# A minibinder against a RelE/ParE family toxin

The target was a type II toxin-antitoxin system RelE/ParE family toxin from Chitinophagaceae.

Target sequence: MEKEIVWTKQAEADFWDIVTYLKECWPPEVLTRFEKALLVKTQLLQKQPSIGFKSHKHSRFRKTFVTKYYAIIYTVKKEQLVILRVVHVRMK

Starting minibinder: MSVAEELVELLEGKSSNEAPLMVLKMVNAGLISDEQFDAARDFLLERRKSADDPSDAARRAIAREARRLRRELRKLSPEQARRVRRLIREARQ

All structures and outcomes described here were computed, and none was measured.

## Charged positions on helix 3

The first candidate, D34N, left predicted binding essentially unchanged. Asp34, on the binder's helix 3, had rested against the target's Lys23 and formed a salt bridge with it. Asparagine is similar in shape but neutral, and it only grazed the lysine, which suggested that the ion pair contributed little. The starting design remained the template, the best design so far and the basis for the next mutation.

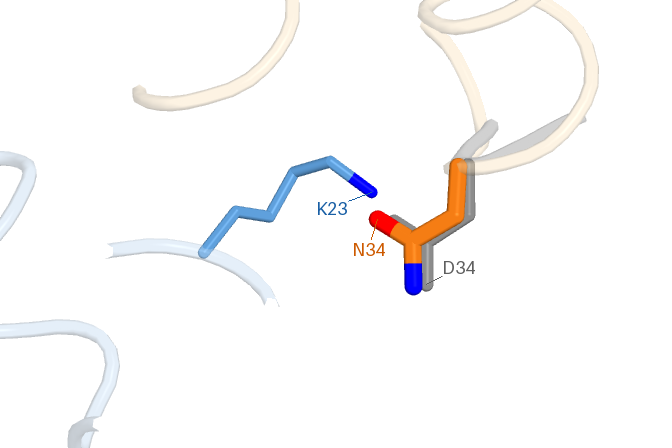
D34N is shown with the old side chain in gray, the new one in orange and the target's Lys23 in blue. Dashes in these pictures mark polar contacts in a single prediction; some don't hold up in repeat predictions, and the text doesn't count them.

R48W, farther along the same helix, was a much poorer predicted binder. Arg48 had hydrogen-bonded to the backbone of the target's Trp7, lain along Thr8, Lys9 and Glu12, and formed a salt bridge with Glu12. Tryptophan instead bonded to the backbone of target Lys9 and leaned on Lys9 and Ala13. A rigid, neutral ring was probably no substitute for a flexible cation that could reach both backbone and carboxylate, and Arg48 stayed.

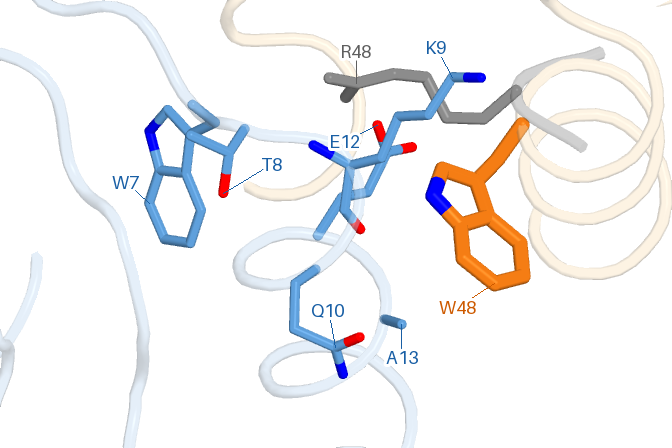
R48W is shown beside target residues Trp7, Thr8, Lys9, Gln10, Glu12 and Ala13.

## Helix 2 and the preceding loop

On helix 2, N28T was computed to be favorable. Asn28 had touched the target's Leu31 and Thr32 and hydrogen-bonded to Glu35. Threonine preserved that bond while sitting against Leu31 and Glu35. Since both residues made the bond, the gain may have come from threonine's compact, branched and less polar shape next to the target's leucine. This candidate became the template.

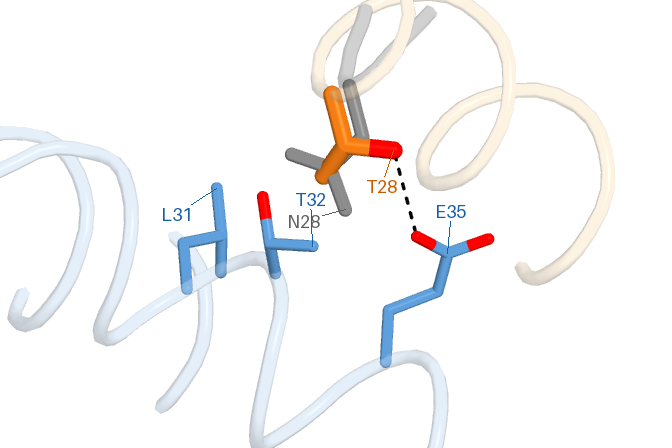
N28T is shown with the target's Leu31, Thr32 and Glu35.

With P20M added, the design was predicted to bind more tightly. Pro20 had contacted the target's Glu12, Phe15 and Trp16, and methionine kept these while extending to Trp7. Nearby, binder Ser16 gained a hydrogen bond to target Glu12, binder Asn17 gained one to target Trp7, and binder Leu24 reached target Phe34, although binder Leu21 lost touch with target Phe15. A long, pliable nonpolar chain plausibly filled this aromatic patch better, and removing proline may also have let the helix settle. The template now carried N28T/P20M.

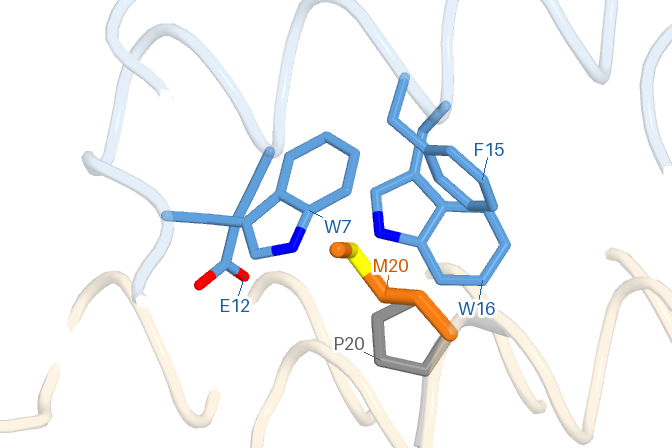
P20M is shown among the target's Trp7, Glu12, Phe15 and Trp16.

The next candidate, T28H, was predicted to bind much more weakly. In the template, Thr28 nestled against the target's Leu31, Thr32 and Glu35 and hydrogen-bonded to the glutamate. With histidine, the binder adopted a different orientation, in which this residue met target Leu39. The imidazole ring may have been too large for the original site. Thr28 was retained.

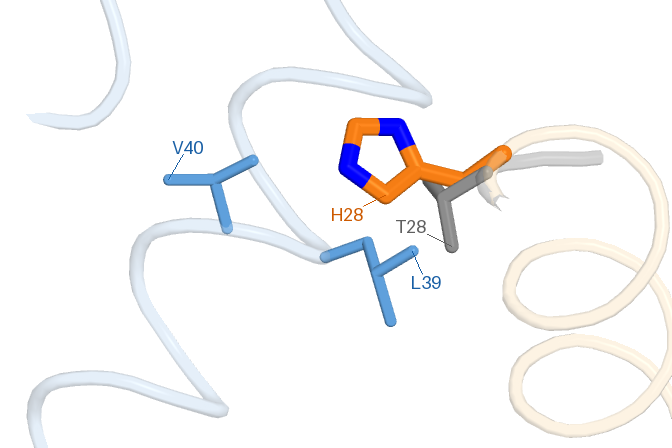
T28H is shown with the target's Leu39 and Val40, the old binder overlaid on the new pose.

M20V was computed to be strongly unfavorable. Valine still touched the target's Phe15 and Trp16, but no longer Trp7 or Glu12, and the binder shifted. Its Asn17 lost contact with target Ile5 and the hydrogen bond to target Trp7, its Leu21 left target Leu38, and its Leu24 and Lys25 moved onto target Leu39. Nonpolar character alone therefore seemed insufficient, and methionine's reach and unbranched shape probably mattered. The template kept Met20.

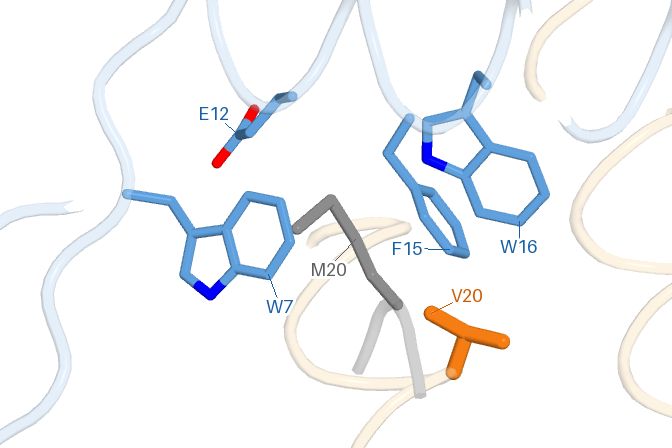
M20V is shown with the target's Trp7, Glu12, Phe15 and Trp16.

In the loop before helix 2, K14M made no appreciable difference to predicted binding. Neither lysine nor methionine had a persistent contact with the target, so there was presumably little to gain or lose by removing the charge. The mutation was not carried forward.

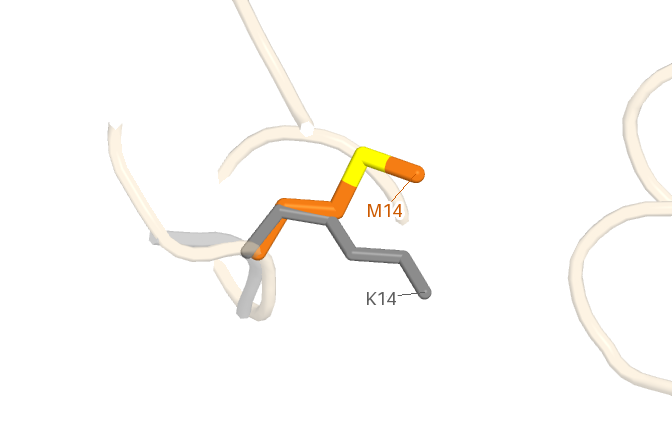
K14M is shown with no target residue close enough to be drawn.

Back on helix 2, L21V was computed to be neutral. Leu21 had rested on the target's Leu38, whereas the shorter valine met the adjacent Leu39, and binder Leu24 lost its contact with target Phe34. Exchanging one aliphatic partner for another apparently cost little, and the template stayed as it was.

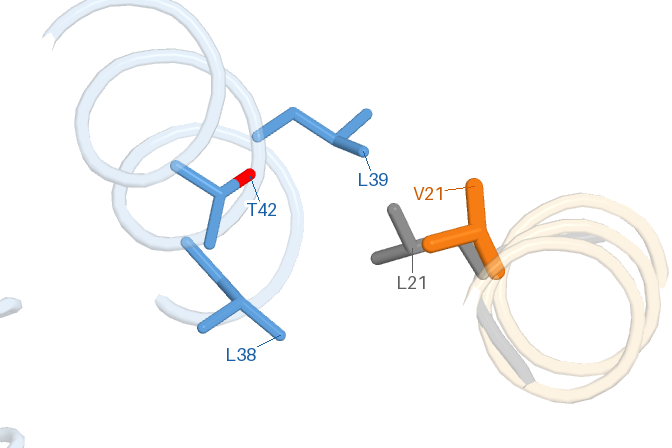
L21V is shown near the target's Leu38, Leu39 and Thr42.

## Hydrogen-bonding positions on helices 2 and 3

R41W, on helix 3, gave a far poorer predicted binder. Arg41 had lain against the target's Trp16 and hydrogen-bonded to Thr20, a pairing suited to a long side chain with a polar tip. The tryptophan variant could not be placed reliably on the target, so there were no new contacts to interpret. Loss of arginine's combined packing and bonding was one possible cause. Arg41 was kept.

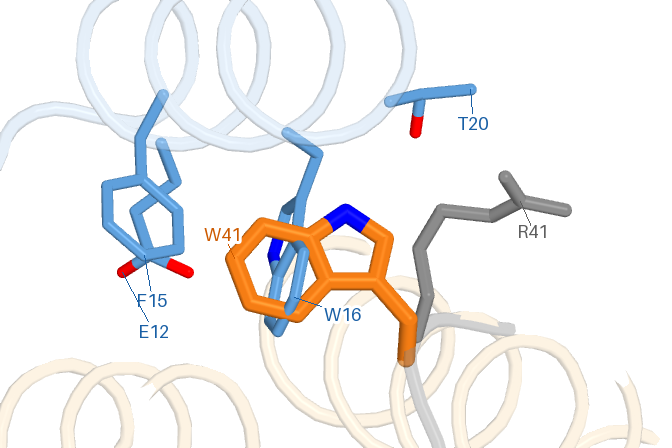
R41W is overlaid on the earlier design's pose, with the target's Glu12, Phe15, Trp16 and Thr20.

The T28V candidate was predicted to bind about as tightly as the template. Valine, which has a methyl in place of threonine's hydroxyl, stayed against the target's Leu31, Thr32 and Glu35 but made no hydrogen bond to Glu35. Taken with the asparagine and histidine results, this suggested that a small, beta-branched shape counted for more than the bond. Threonine remained in the template.

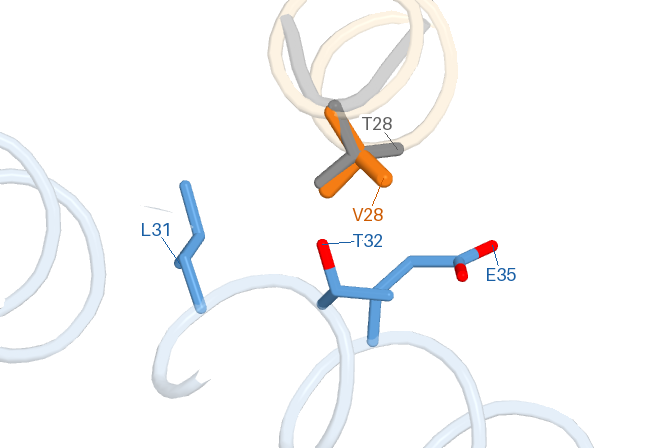
T28V is shown against the target's Leu31, Thr32 and Glu35.

Near the start of helix 2, N17L was computed to be unfavorable. Asn17 had contacted Ile5 and Trp7 on the target's strand and hydrogen-bonded to Trp7. Leucine kept both neighbors and added target Thr42, but gave up the bond. Binder Leu24 also lost target Phe34, and binder Arg48 came close to the like charge of target Lys9. The added nonpolar contact apparently did not make up for these changes, and Asn17 stayed.

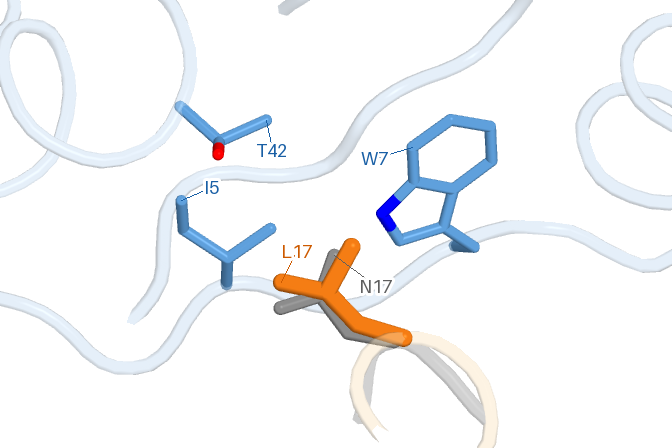
N17L is shown with the target's Ile5, Trp7 and Thr42.

## Along the face of helix 3

L45E had little effect on predicted binding. Leu45 had touched the target's Trp16, and glutamate did likewise, presumably through its methylene groups, while binder Arg48 picked up a contact with target Thr8. This side of the tryptophan seemed able to accommodate a charge. The mutation was not adopted.

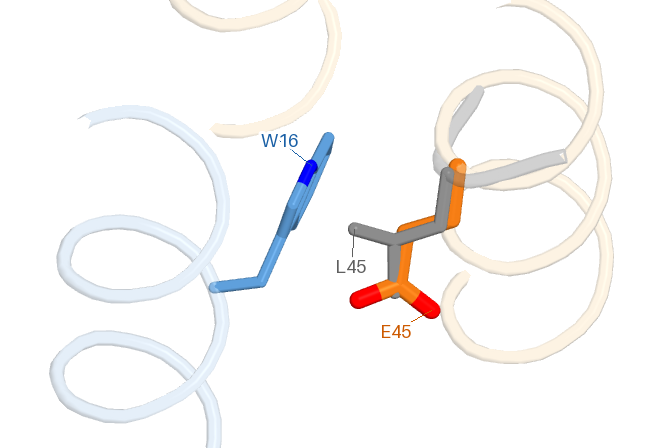
L45E is shown next to the target's Trp16.

With F37Y, the design was predicted to bind far more weakly. Phe37 had covered a patch formed by the target's Trp16, Val19, Thr20 and Lys23. The variant docked differently, with tyrosine touching and hydrogen-bonding to target Glu35. Tyrosine adds only a hydroxyl, so the original site may have offered neither room nor a polar partner at the tip of the ring. The template kept Phe37.

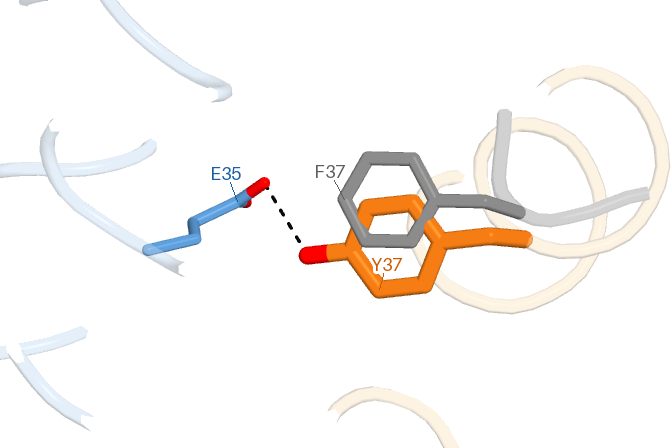
F37Y is shown with the target's Glu35, the old binder superimposed on the new pose.

D34F was a much poorer predicted binder than the template. The salt bridge from Asp34 to the target's Lys23 disappeared, and the binder took up another arrangement, with its new phenylalanine against target Glu35 and Lys36. Asparagine had been tolerated here in the starting design, so the lost charge was unlikely to be the whole explanation. More probably, the large nonpolar ring fitted poorly or favored a different surface. Asp34 was retained.

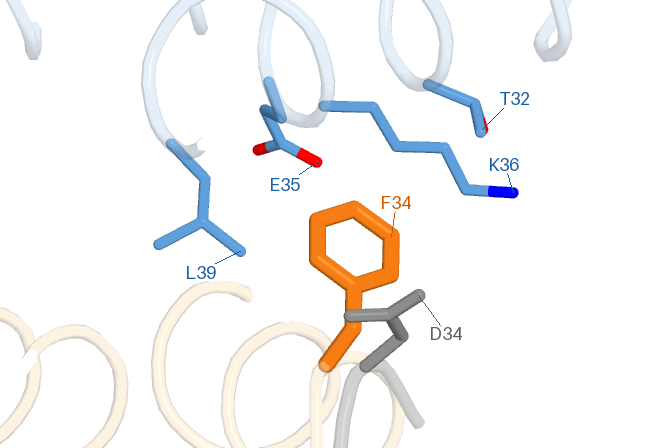
D34F is shown with the target's Thr32, Glu35, Lys36 and Leu39, the old binder overlaid on the new pose.

The L45I mutation was computed to be neutral. Isoleucine leaned on the target's Trp16 as leucine had, although binder Val27 lost its contact with target Lys23. With leucine, glutamate and isoleucine all behaving alike, the position appeared undemanding, and Leu45 stayed in the template.

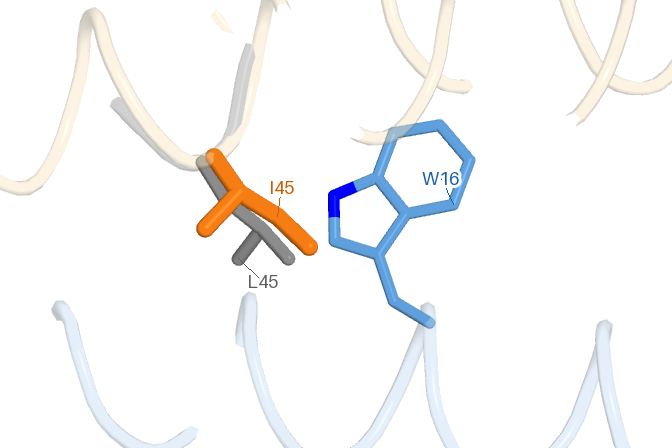
L45I is shown beside the target's Trp16.

R48K left predicted binding about level with the template. Like arginine, lysine hydrogen-bonded to the backbone of the target's Trp7, lay against Lys9 and Glu12, and formed the salt bridge with Glu12. It also touched target Thr8. Set against the tryptophan result, this pointed to a need for a long, flexible, positive side chain, which either residue could supply. Arg48 remained.

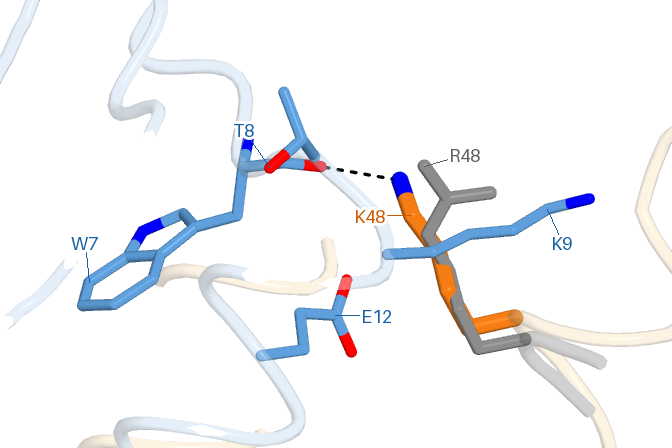
R48K is shown with the target's Trp7, Thr8, Lys9 and Glu12.

R41M was computed to be strongly unfavorable. Whereas Arg41 had rested on the target's Trp16 and bonded to Thr20, the methionine variant yielded no dependable model of the complex, so its contacts could not explain the result. Methionine is slender and flexible, which made bulk alone an unlikely reason for both this outcome and that of tryptophan. Their shared loss of arginine's charged, hydrogen-bonding tip was the more plausible cause. The mutation was not kept.

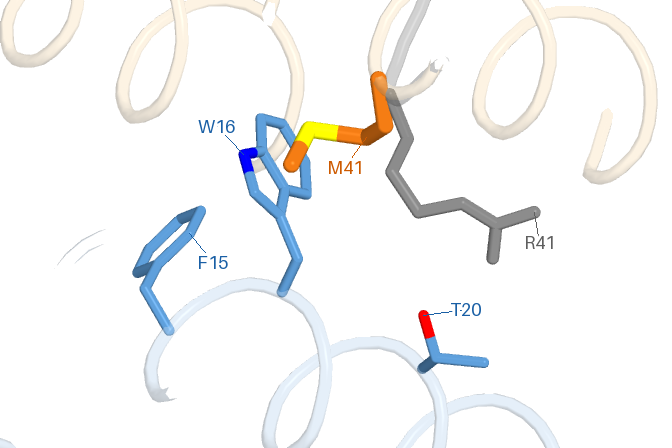
R41M is superimposed on the earlier design's pose, with the target's Phe15, Trp16 and Thr20.

## The interface as a whole

The best design carried P20M/N28T. It was a far better predicted binder than the starting design, and its interface was modelled with confidence.

Final sequence: MSVAEELVELLEGKSSNEAMLMVLKMVTAGLISDEQFDAARDFLLERRKSADDPSDAARRAIAREARRLRRELRKLSPEQARRVRRLIREARQ

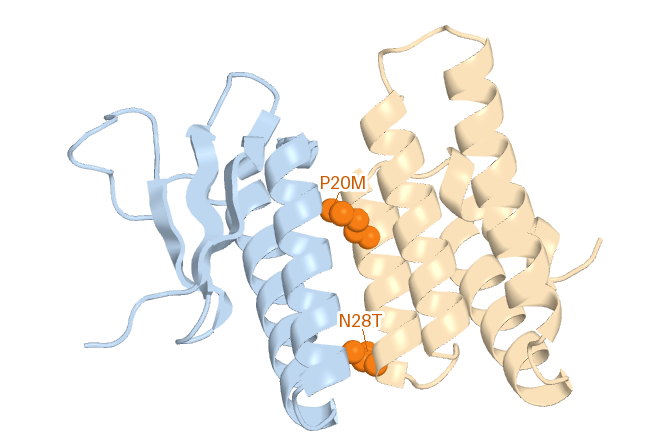
The whole final complex is shown with the target in pale blue, the binder in pale orange and the side chains changed by P20M/N28T as orange spheres.

On binder helix 2, the predictions favored a long, flexible nonpolar residue at position 20, where methionine reached the target's Trp7, Phe15 and Trp16. They favored a small, branched threonine or valine at binder position 28, against target Leu31 and Glu35, and a hydrogen-bonding asparagine over leucine at binder position 17, beside the target's strand. Binder Leu24 also lay broadly across the target's nonpolar surface, but was never varied.

On binder helix 3, they favored phenylalanine at 37 against target Trp16 and Val19, arginine at 41 spanning target Trp16 and Thr20, and arginine or lysine at 48 to engage target Glu12 and the Trp7 backbone. Binder positions 14, 21 and 45 tolerated the mutations tried, and the charge at 34 appeared dispensable. The changes to avoid in the binder, by these predictions, were aromatic rings at 28, 34, 41 or 48, a short branched residue at 20, a hydroxyl on the ring at 37, and nonpolar replacements at 17 or 41.